Side-chain chemistry of a minibinder at a β-strand of a MalM family protein

An exposed β-strand offers a binder backbone hydrogen bonds, but any partner must also accommodate the side chains around it. On the target studied here, a MalM family protein from Vibrio furnissii, these were chemically mixed: acidic and nonpolar residues alternated along the strand, with an aromatic ring and an arginine nearby.

Target sequence: ITITPSTQYLRNEQISSPVAVFEIPANRGQMSLTITSEIKDSVFFPHVMITDQQGKVVESYDDSVFEYRKPRLNLGNRLVADLDFYPPQGYQNLYVVVYSKESDLKDVTYVAHPGRIDAEARGNYMPELKDIAVPHSLTGTLELDVAGPG

Starting minibinder, 72 residues: QRFVIDEPFSDAEIAELVRALSEAVLPNGRLRIFIGPDDRWRFVLSNAPPAEVTIGGRTLRFDPNQEYEVRR

Backbone model:
């Protein structure tokens, strides 16, 4: 397969889903990459890898790098990966590739019940308000947050 | 408070914009990039000076703490 900086689709034998490709500078040292998939009525279930311009994988990440974060302040339900990326030498630019798999569509992501969050904020424990299942989708809202070493 | 850039960008131009804005904010600032389900891309710079970038012969100014939406 061929991945370009702006390719919205990654095509291979097992993937026909949309992808998001972000070009990043690879000659500026360590950077912080935070990737967020918003959870609403559905969620784009994310995986991430970093490639060169030809699509060769420079770094891949385990599925567990994305963790559920419950709502707080101005932020809703979301899946978040915090990556400390140390670019290998020899690259001017690299590509952050965020994708989903067709096999992910059969699964759900569980989110905290809003009533339970509300009750817990007031000091009440309500275990009867179970997590809510959210179906996976090939569409959604993604965010990439690029920052320097902190 | 969202500025929309009317003239469309190619896929390659959007990729270069991401790279150029990332370079403009590093190492001290922050770039947030949002892609919605309709493939609309939005950019917000913070803790950085205004960035001026030239993409496809167009020079664009991105002020910090302001949302910019690009069209494809």
């Amino acid at each position: 397969i061929t991945i370009t900086p702006s390719t919205q689709y990654l095509r291979n034998e097992q993937i026909s889903s949309p992808v998001a490709v972000f070009e990043i500078p690879a000659n500026r040292g360590q950077m912080s990459l935070t990737i967020t998939s918003e959870i609403k009525d559905s969620v784009f279930f994310p995986h991430v890898m970093i490639t060169d311009q030809q699509g060769k994988v420079v770094e891949s990440y385990d599925d567990s790098v994305f963790e559920y974060r419950k709502p707080r302040l101005n932020l809703g339900n979301r899946l978040v990966a915090d990556l400390d990326f140390y670019p290998p030498q020899g690259y001017q630019n690299l590509y952050v590739v965020v994708y989903s798999k067709e096999s992910d569509l059969k699964d759900v992501t569980y989110v905290a019940h809003p009533g339970r969050i509300d009750a817990e904020a007031r000091g009440n424990y309500m275990p009867e308000l179970k997590d809510i299942a959210v179906p996976h989708s090939l569409t959604g809202t993604l965010e990439l947050d690029v920052a320097g070493p902190g | 408070q969202r500025f929309v850039i009317d003239e469309p960008f190619s896929d390659a131009e959007i990729a270069e914009l991401v790279r150029a804005l990332s370079e403009a904010v590093l190492p001290n600032g922050r770039l947030r990039i949002f892609i919605g389900p309709d493939d609309r891309w939005r950019f917000v710079l913070s803790n950085a000076p205004p960035a001026e970038v030239t993409i496809g012969g167009r020079t664009l100014r991105f002020d910090p703490n302001q949302e910019y939406e690009v069209r494809r």

All structures and binding outcomes described here were computational estimates, and none was measured experimentally.

In the starting model, the binder's second strand paired with the target, binder L31, I33 and I35 making backbone hydrogen bonds to target V146, L144 and L142, respectively. The binder's first helix lay across target F22, E23, P25 and R28. Each variant was made from the running best, initially this starting design, and compared with it.

The binder edit L31R, in the second strand, was expected to reduce affinity greatly. Leucine had made a backbone hydrogen bond to target V146, whereas the arginine variant could not be placed reliably on the target. A long, charged side chain was probably difficult to house beside the nonpolar residues of the target strand.

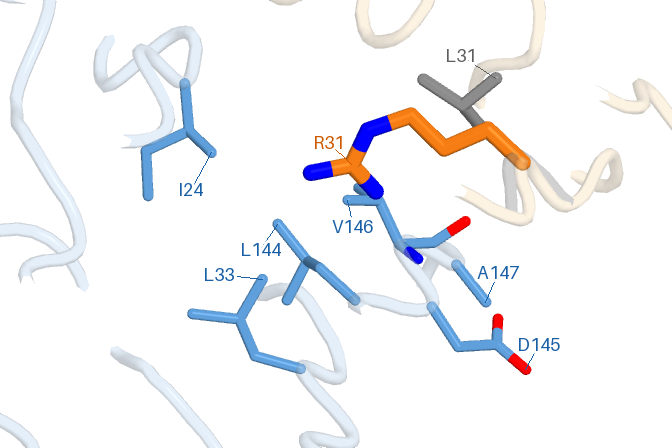
L31R overlaid on the earlier pose near target I24, L144 and V146, with the old side chain gray, the new one orange and target residues blue. Throughout, dashed lines are the polar contacts of just the one model drawn; a bond that most other predictions lack is treated as absent in the text.

One position along, R32Y gave a far poorer predicted binder. The arginine had formed a salt bridge with target E143 and rested against D145; with tyrosine, no dependable arrangement of the complex emerged. A neutral ring presumably could not replace a positive charge facing these acidic residues.

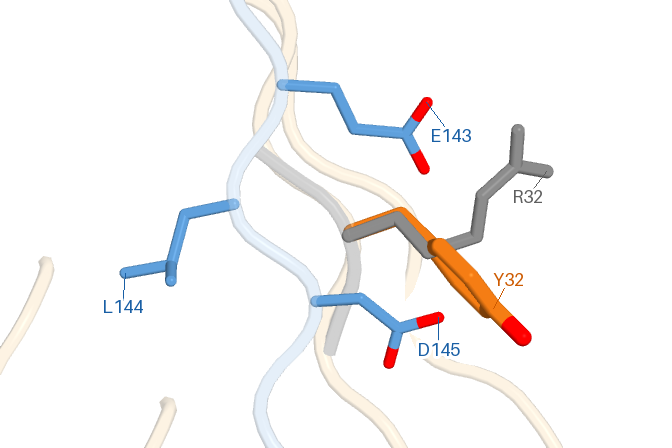
R32Y superimposed on the earlier pose, beside target E143, L144 and D145.

Predicted binding was weaker with E23D, in the binder's first helix. Glutamate had lain against target P25 and R28 while forming a salt bridge with the latter. Aspartate kept the bridge but lost the packing, suggesting that the additional methylene of glutamate contributed something beyond charge.

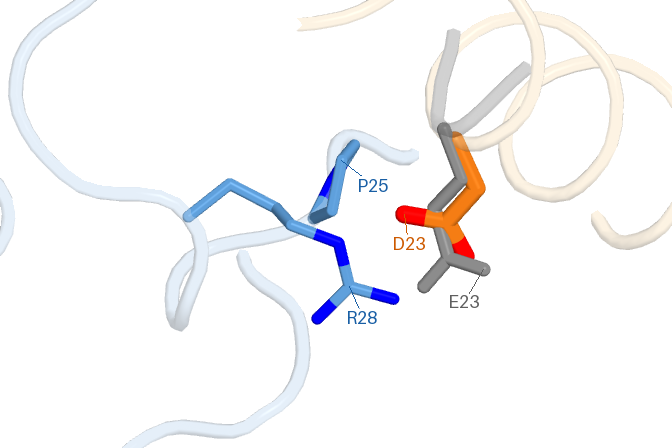
The binder edit E23D with target P25 and R28.

I35N, in the second strand, ranked far lower than the running best. Isoleucine had leaned on target F22 while its backbone bonded to L142, and the asparagine variant had no convincing docked position. A polar amide was probably a poor substitute for hydrocarbon against the aromatic ring.

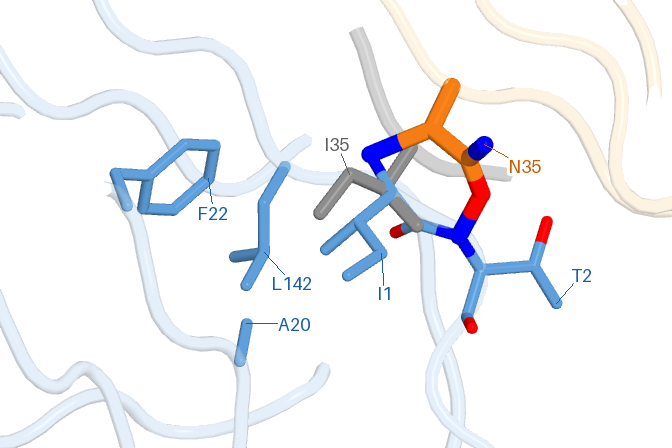
I35N among target residues including A20, F22 and L142.

R32M was predicted to be severely damaging. Methionine preserved the contact with target D145 but could not form the salt bridge to E143. Elsewhere, binder P27 gained a backbone hydrogen bond to target G148, and binder R19 lost its salt bridge to target E23. Since methionine is long and flexible like arginine, the missing charge was the likeliest cause.

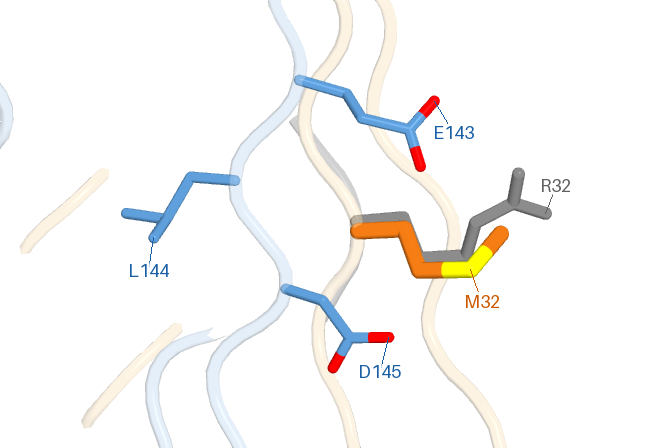
R32M alongside target E143, L144 and D145.

The charge reversal R30D, in the second strand, made predicted binding much weaker. Arginine had packed against target D145 and formed a salt bridge with it, whereas aspartate touched A147 instead. The bridge from binder R19 to target E23 also disappeared. Repulsion between the new carboxylate and target D145 was a plausible explanation.

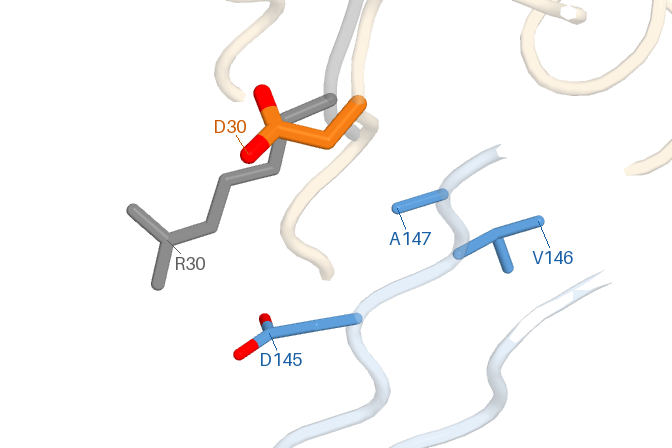
R30D with target D145, V146 and A147.

L31M produced a poorer predicted binder. The backbone hydrogen bond to target V146 survived, and methionine added side-chain contact with that residue, although binder R19 lost its salt bridge to target E23. These changes did not clearly explain the result, but they showed that an added contact need not improve a design.

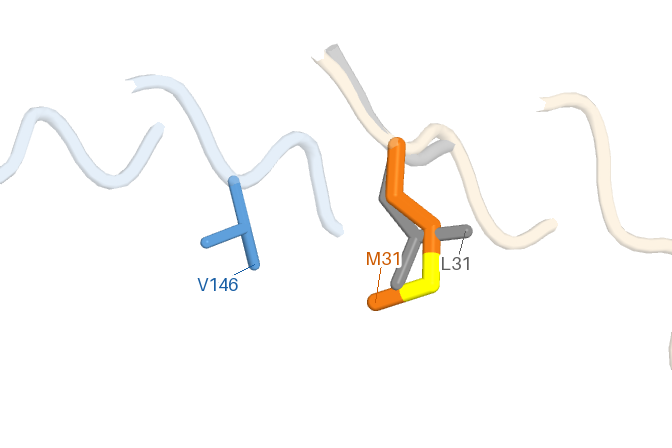
The binder edit L31M next to target V146.

In the first helix, D11R was expected to reduce affinity. Aspartate had made no persistent contact with the target, and arginine only grazed target S6. So marginal a contact left the decline unexplained, though the loss of an acidic residue near the start of a helix can make that helix less stable.

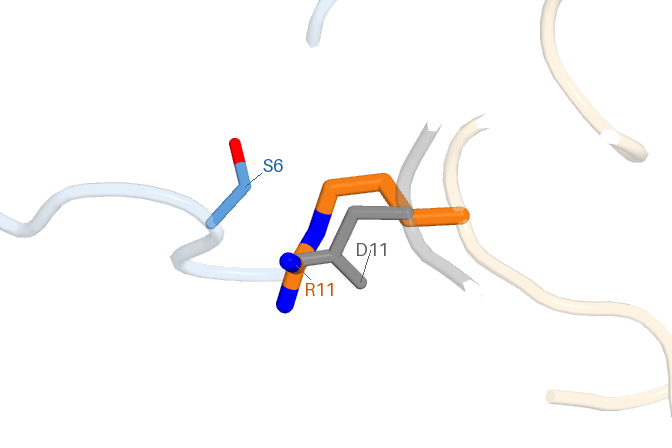
D11R and target S6.

R30K was expected to enhance affinity, and this variant became the running best. Lysine remained against target D145 and also reached A147, without the salt bridge that arginine had made. Taken with R30D, this suggested that a positive side chain suited the acidic surroundings, but that a direct ion pair was unnecessary. The slimmer lysine may simply have fitted the surface better.

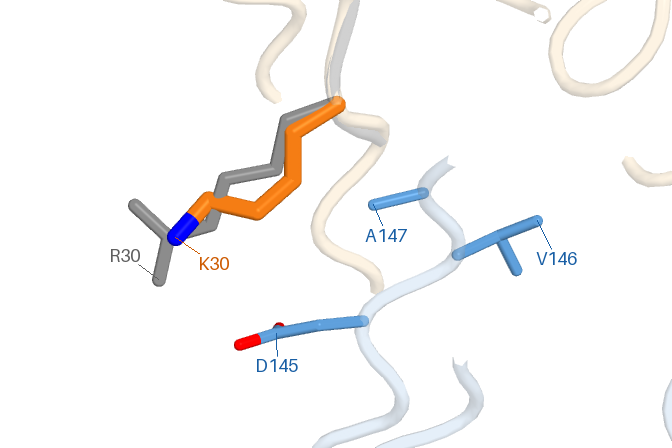
R30K beside target D145, V146 and A147.

With K30 carried forward, I35M ranked far lower. Like isoleucine, methionine met target F22 and made the backbone hydrogen bond to L142, but binder R19 lost a backbone hydrogen bond to target E23. Considered alongside I35N, the result implied that nonpolar character was insufficient here, and that the β-branched, strand-favoring shape of isoleucine also mattered.

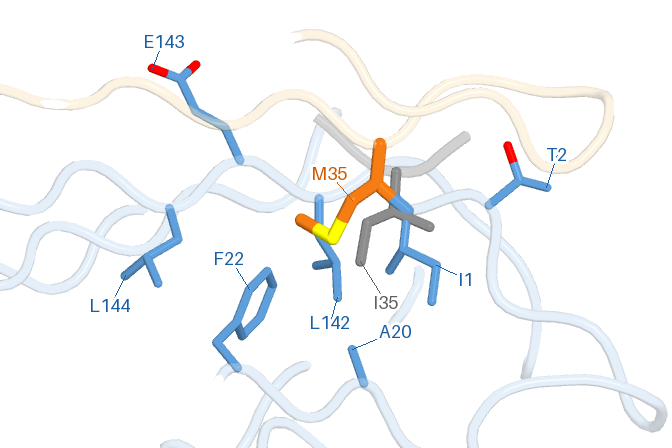
I35M among target residues including A20, F22, L142 and L144.

Predicted binding was far weaker after V25L, in the first helix. Valine had only brushed target V146, and the leucine variant could not be positioned with confidence. That light contact hardly accounted for so large an effect; the larger side chain may have disturbed the binder's own packing.

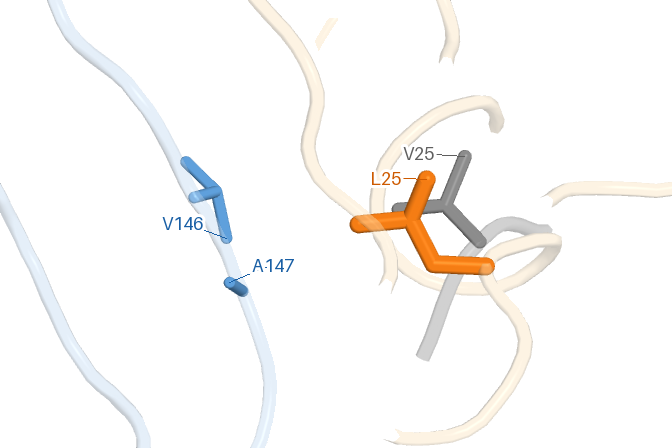
V25L laid over the earlier pose, near target V146 and A147.

E23D, now in the K30 background, was predicted to be strongly damaging. Aspartate retained contact with target P25 and the salt bridge to R28, but no longer packed against that arginine. Binder R19 also lost both its backbone hydrogen bond and its salt bridge to target E23. In either background, the shorter acid appeared unable to lie along target R28 as glutamate did.

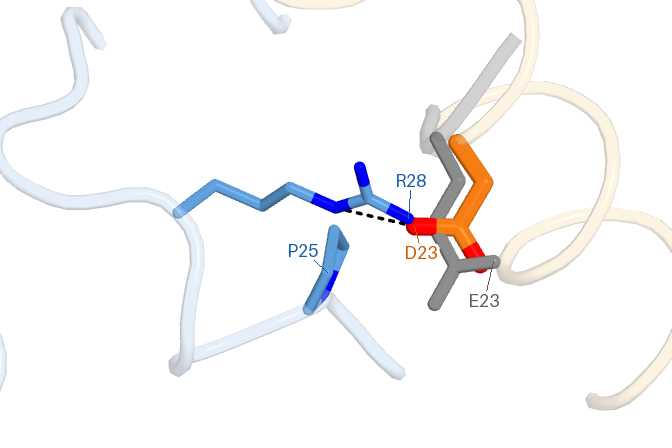
The binder edit E23D shown against target P25 and R28.

The second-strand edit I33Y yielded a much poorer predicted binder. Isoleucine had contacted target F22 and hydrogen-bonded through its backbone to L144, while tyrosine left the binding geometry uncertain. Its bulky, polar-tipped ring probably could not be accommodated in the middle of the strand pairing.

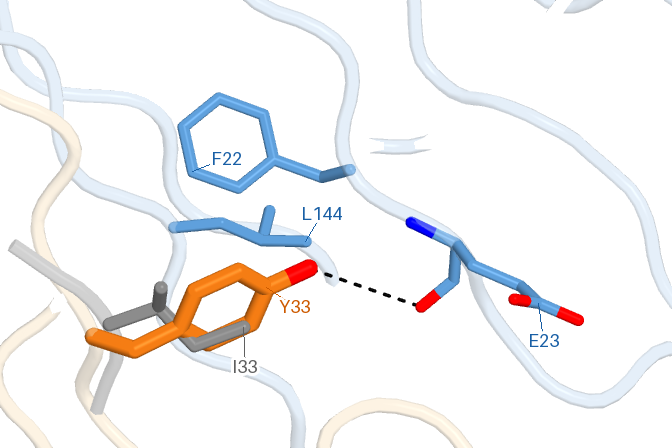
I33Y with target F22, E23 and L144.

R32F was expected to reduce affinity sharply. In the running best, this arginine formed salt bridges with target E143 and D145, and its replacement by phenylalanine gave no trustworthy model of the complex. Tyrosine, methionine and phenylalanine all removed the positive charge, which strengthened the inference that the position depended on it.

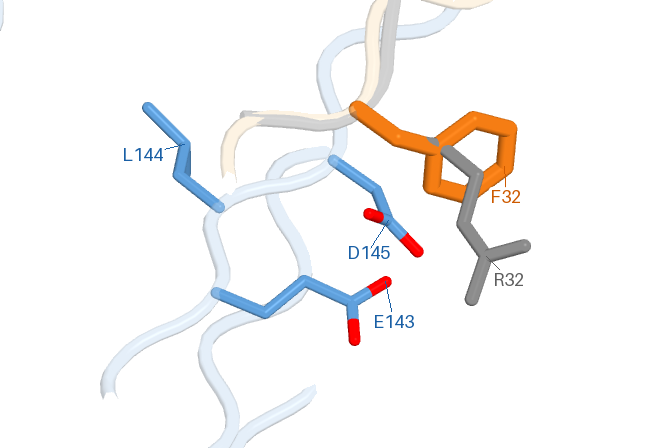
R32F placed on the earlier pose, beside target E143, L144 and D145.

In the binder's first helix, S22F ranked far below the running best. The small serine had sat against target P25, and no reliable placement was found once it was replaced. There was probably too little room for a phenyl ring where the helix approached the target.

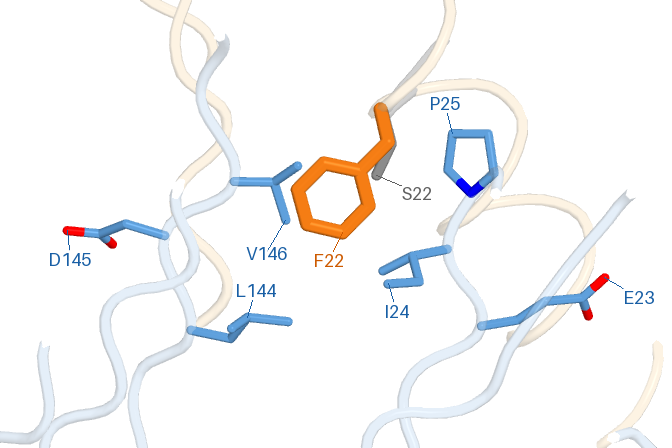
The binder edit S22F overlaid on the earlier pose, near target I24, P25 and V146.

R19E, in the same helix, made predicted binding much weaker. Arginine had formed a backbone hydrogen bond and a salt bridge with target E23, while packing against E23, P25 and N93. Glutamate kept that packing but neither polar interaction, and its negative charge lay close to target E23, making repulsion a likely cause. Binder R32 gained packing with target E143, while binder L26 lost contact with target V146.

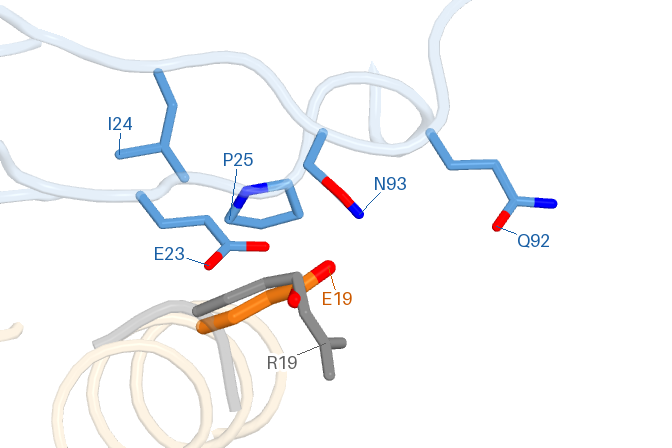
R19E among target residues including E23, P25 and N93.

The loop edit P27L was predicted to be highly damaging. Proline had made only glancing contact with target G148 and P149, and the leucine variant had no well-defined position on the target. The contacts offered little explanation, although a bulky nonpolar residue may have suited this connection between helix and strand poorly.

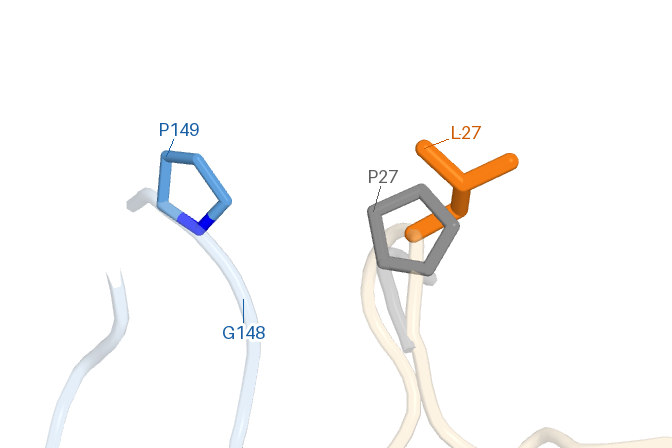
P27L superimposed on the earlier pose, with target G148 and P149.

At the same position, P27D gave a better predicted binder and was carried forward with K30. Aspartate made no lasting target contact in place of proline's faint ones. Elsewhere, binder A15 and V18 gained packing against target E23 and F22, respectively, and binder E16 came near the like-charged target E23. Binder R19 lost its salt bridge to that residue, and binder L26 left target V146 and A147. The benefit was therefore probably indirect: aspartate, which suits exposed turns better than leucine, may have let the helix settle differently.

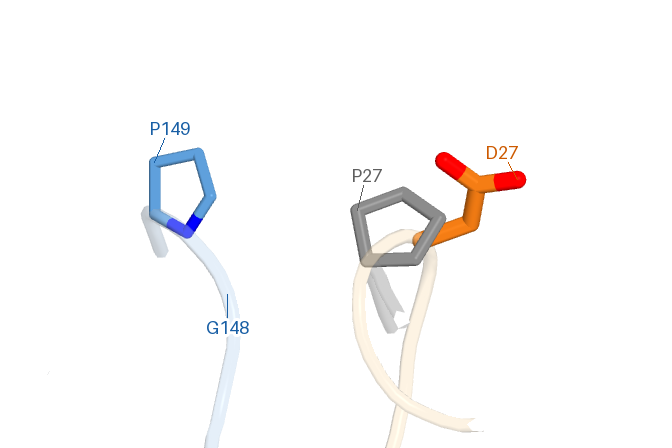
P27D near target G148 and P149.

The binder edit E23W ranked far lower than the new running best. Glutamate's packing and salt bridge with target R28 gave way to tryptophan contacts with target E23 and P25, including a hydrogen bond to the former, and the binder shifted. Binder I14 and A15 now met target Q8, and binder R19 met target Y95. Target E23 lost its contact with binder A15, its proximity to binder E16 and its backbone hydrogen bond to binder R19. The new contacts apparently could not compensate for the arrangement they displaced.

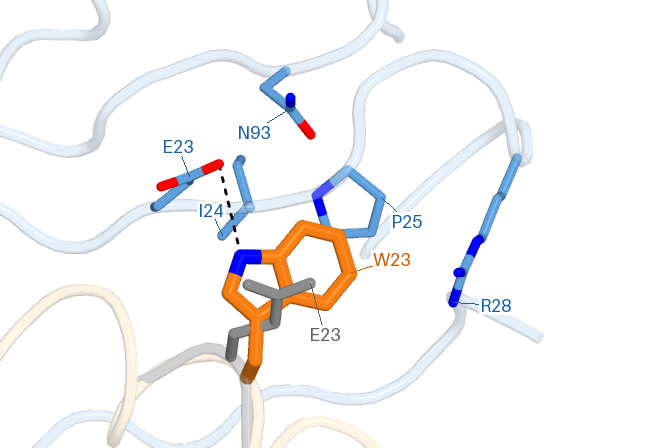
The binder edit E23W, with the old binder laid onto the new pose, near target E23, P25 and R28.

The best design overall was P27D+R30K, which ranked far higher than the starting design and had a confidently predicted interface. Each of its edits had improved the ranking in a separate step.

Final sequence: QRFVIDEPFSDAEIAELVRALSEAVLDNGKLRIFIGPDDRWRFVLSNAPPAEVTIGGRTLRFDPNQEYEVRR

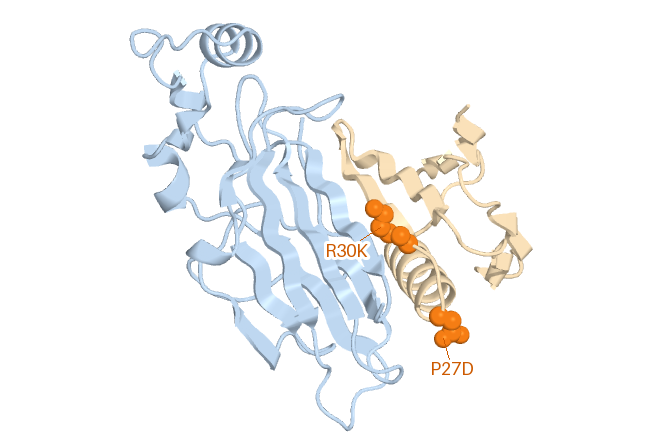
The whole final complex, with the target pale blue, the binder pale orange and the side chains of binder D27 and K30 as orange spheres.

The predictions favored a binder that paired its backbone with target L142, L144 and V146 through nonpolar residues of closely matched shape: leucine at binder position 31, and isoleucine at 33 and 35 against target F22, which binder V18 and W41 also contacted. Facing target E143 and D145, they favored positive side chains, with arginine at binder position 32 and lysine at 30. On the binder helix, the preferred residues were arginine at 19 beside target E23, a small serine at 22 against target P25, valine at 25, and a glutamate at 23 long enough to lie along target R28. In the binder loop, aspartate was preferred at 27 despite making no steady contact of its own.

The changes to avoid, on these predictions, were acidic residues at binder positions 19 and 30, neutral replacements at 32, arginine at 11, and a shorter or aromatic side chain at 23. Added bulk at 22, 25 and 33, leucine at 27, and polar, charged or more flexible substitutes at 31 and 35 were also disfavored. The site appeared to call for complementary charge on one face of the paired strands and a close nonpolar fit on the other.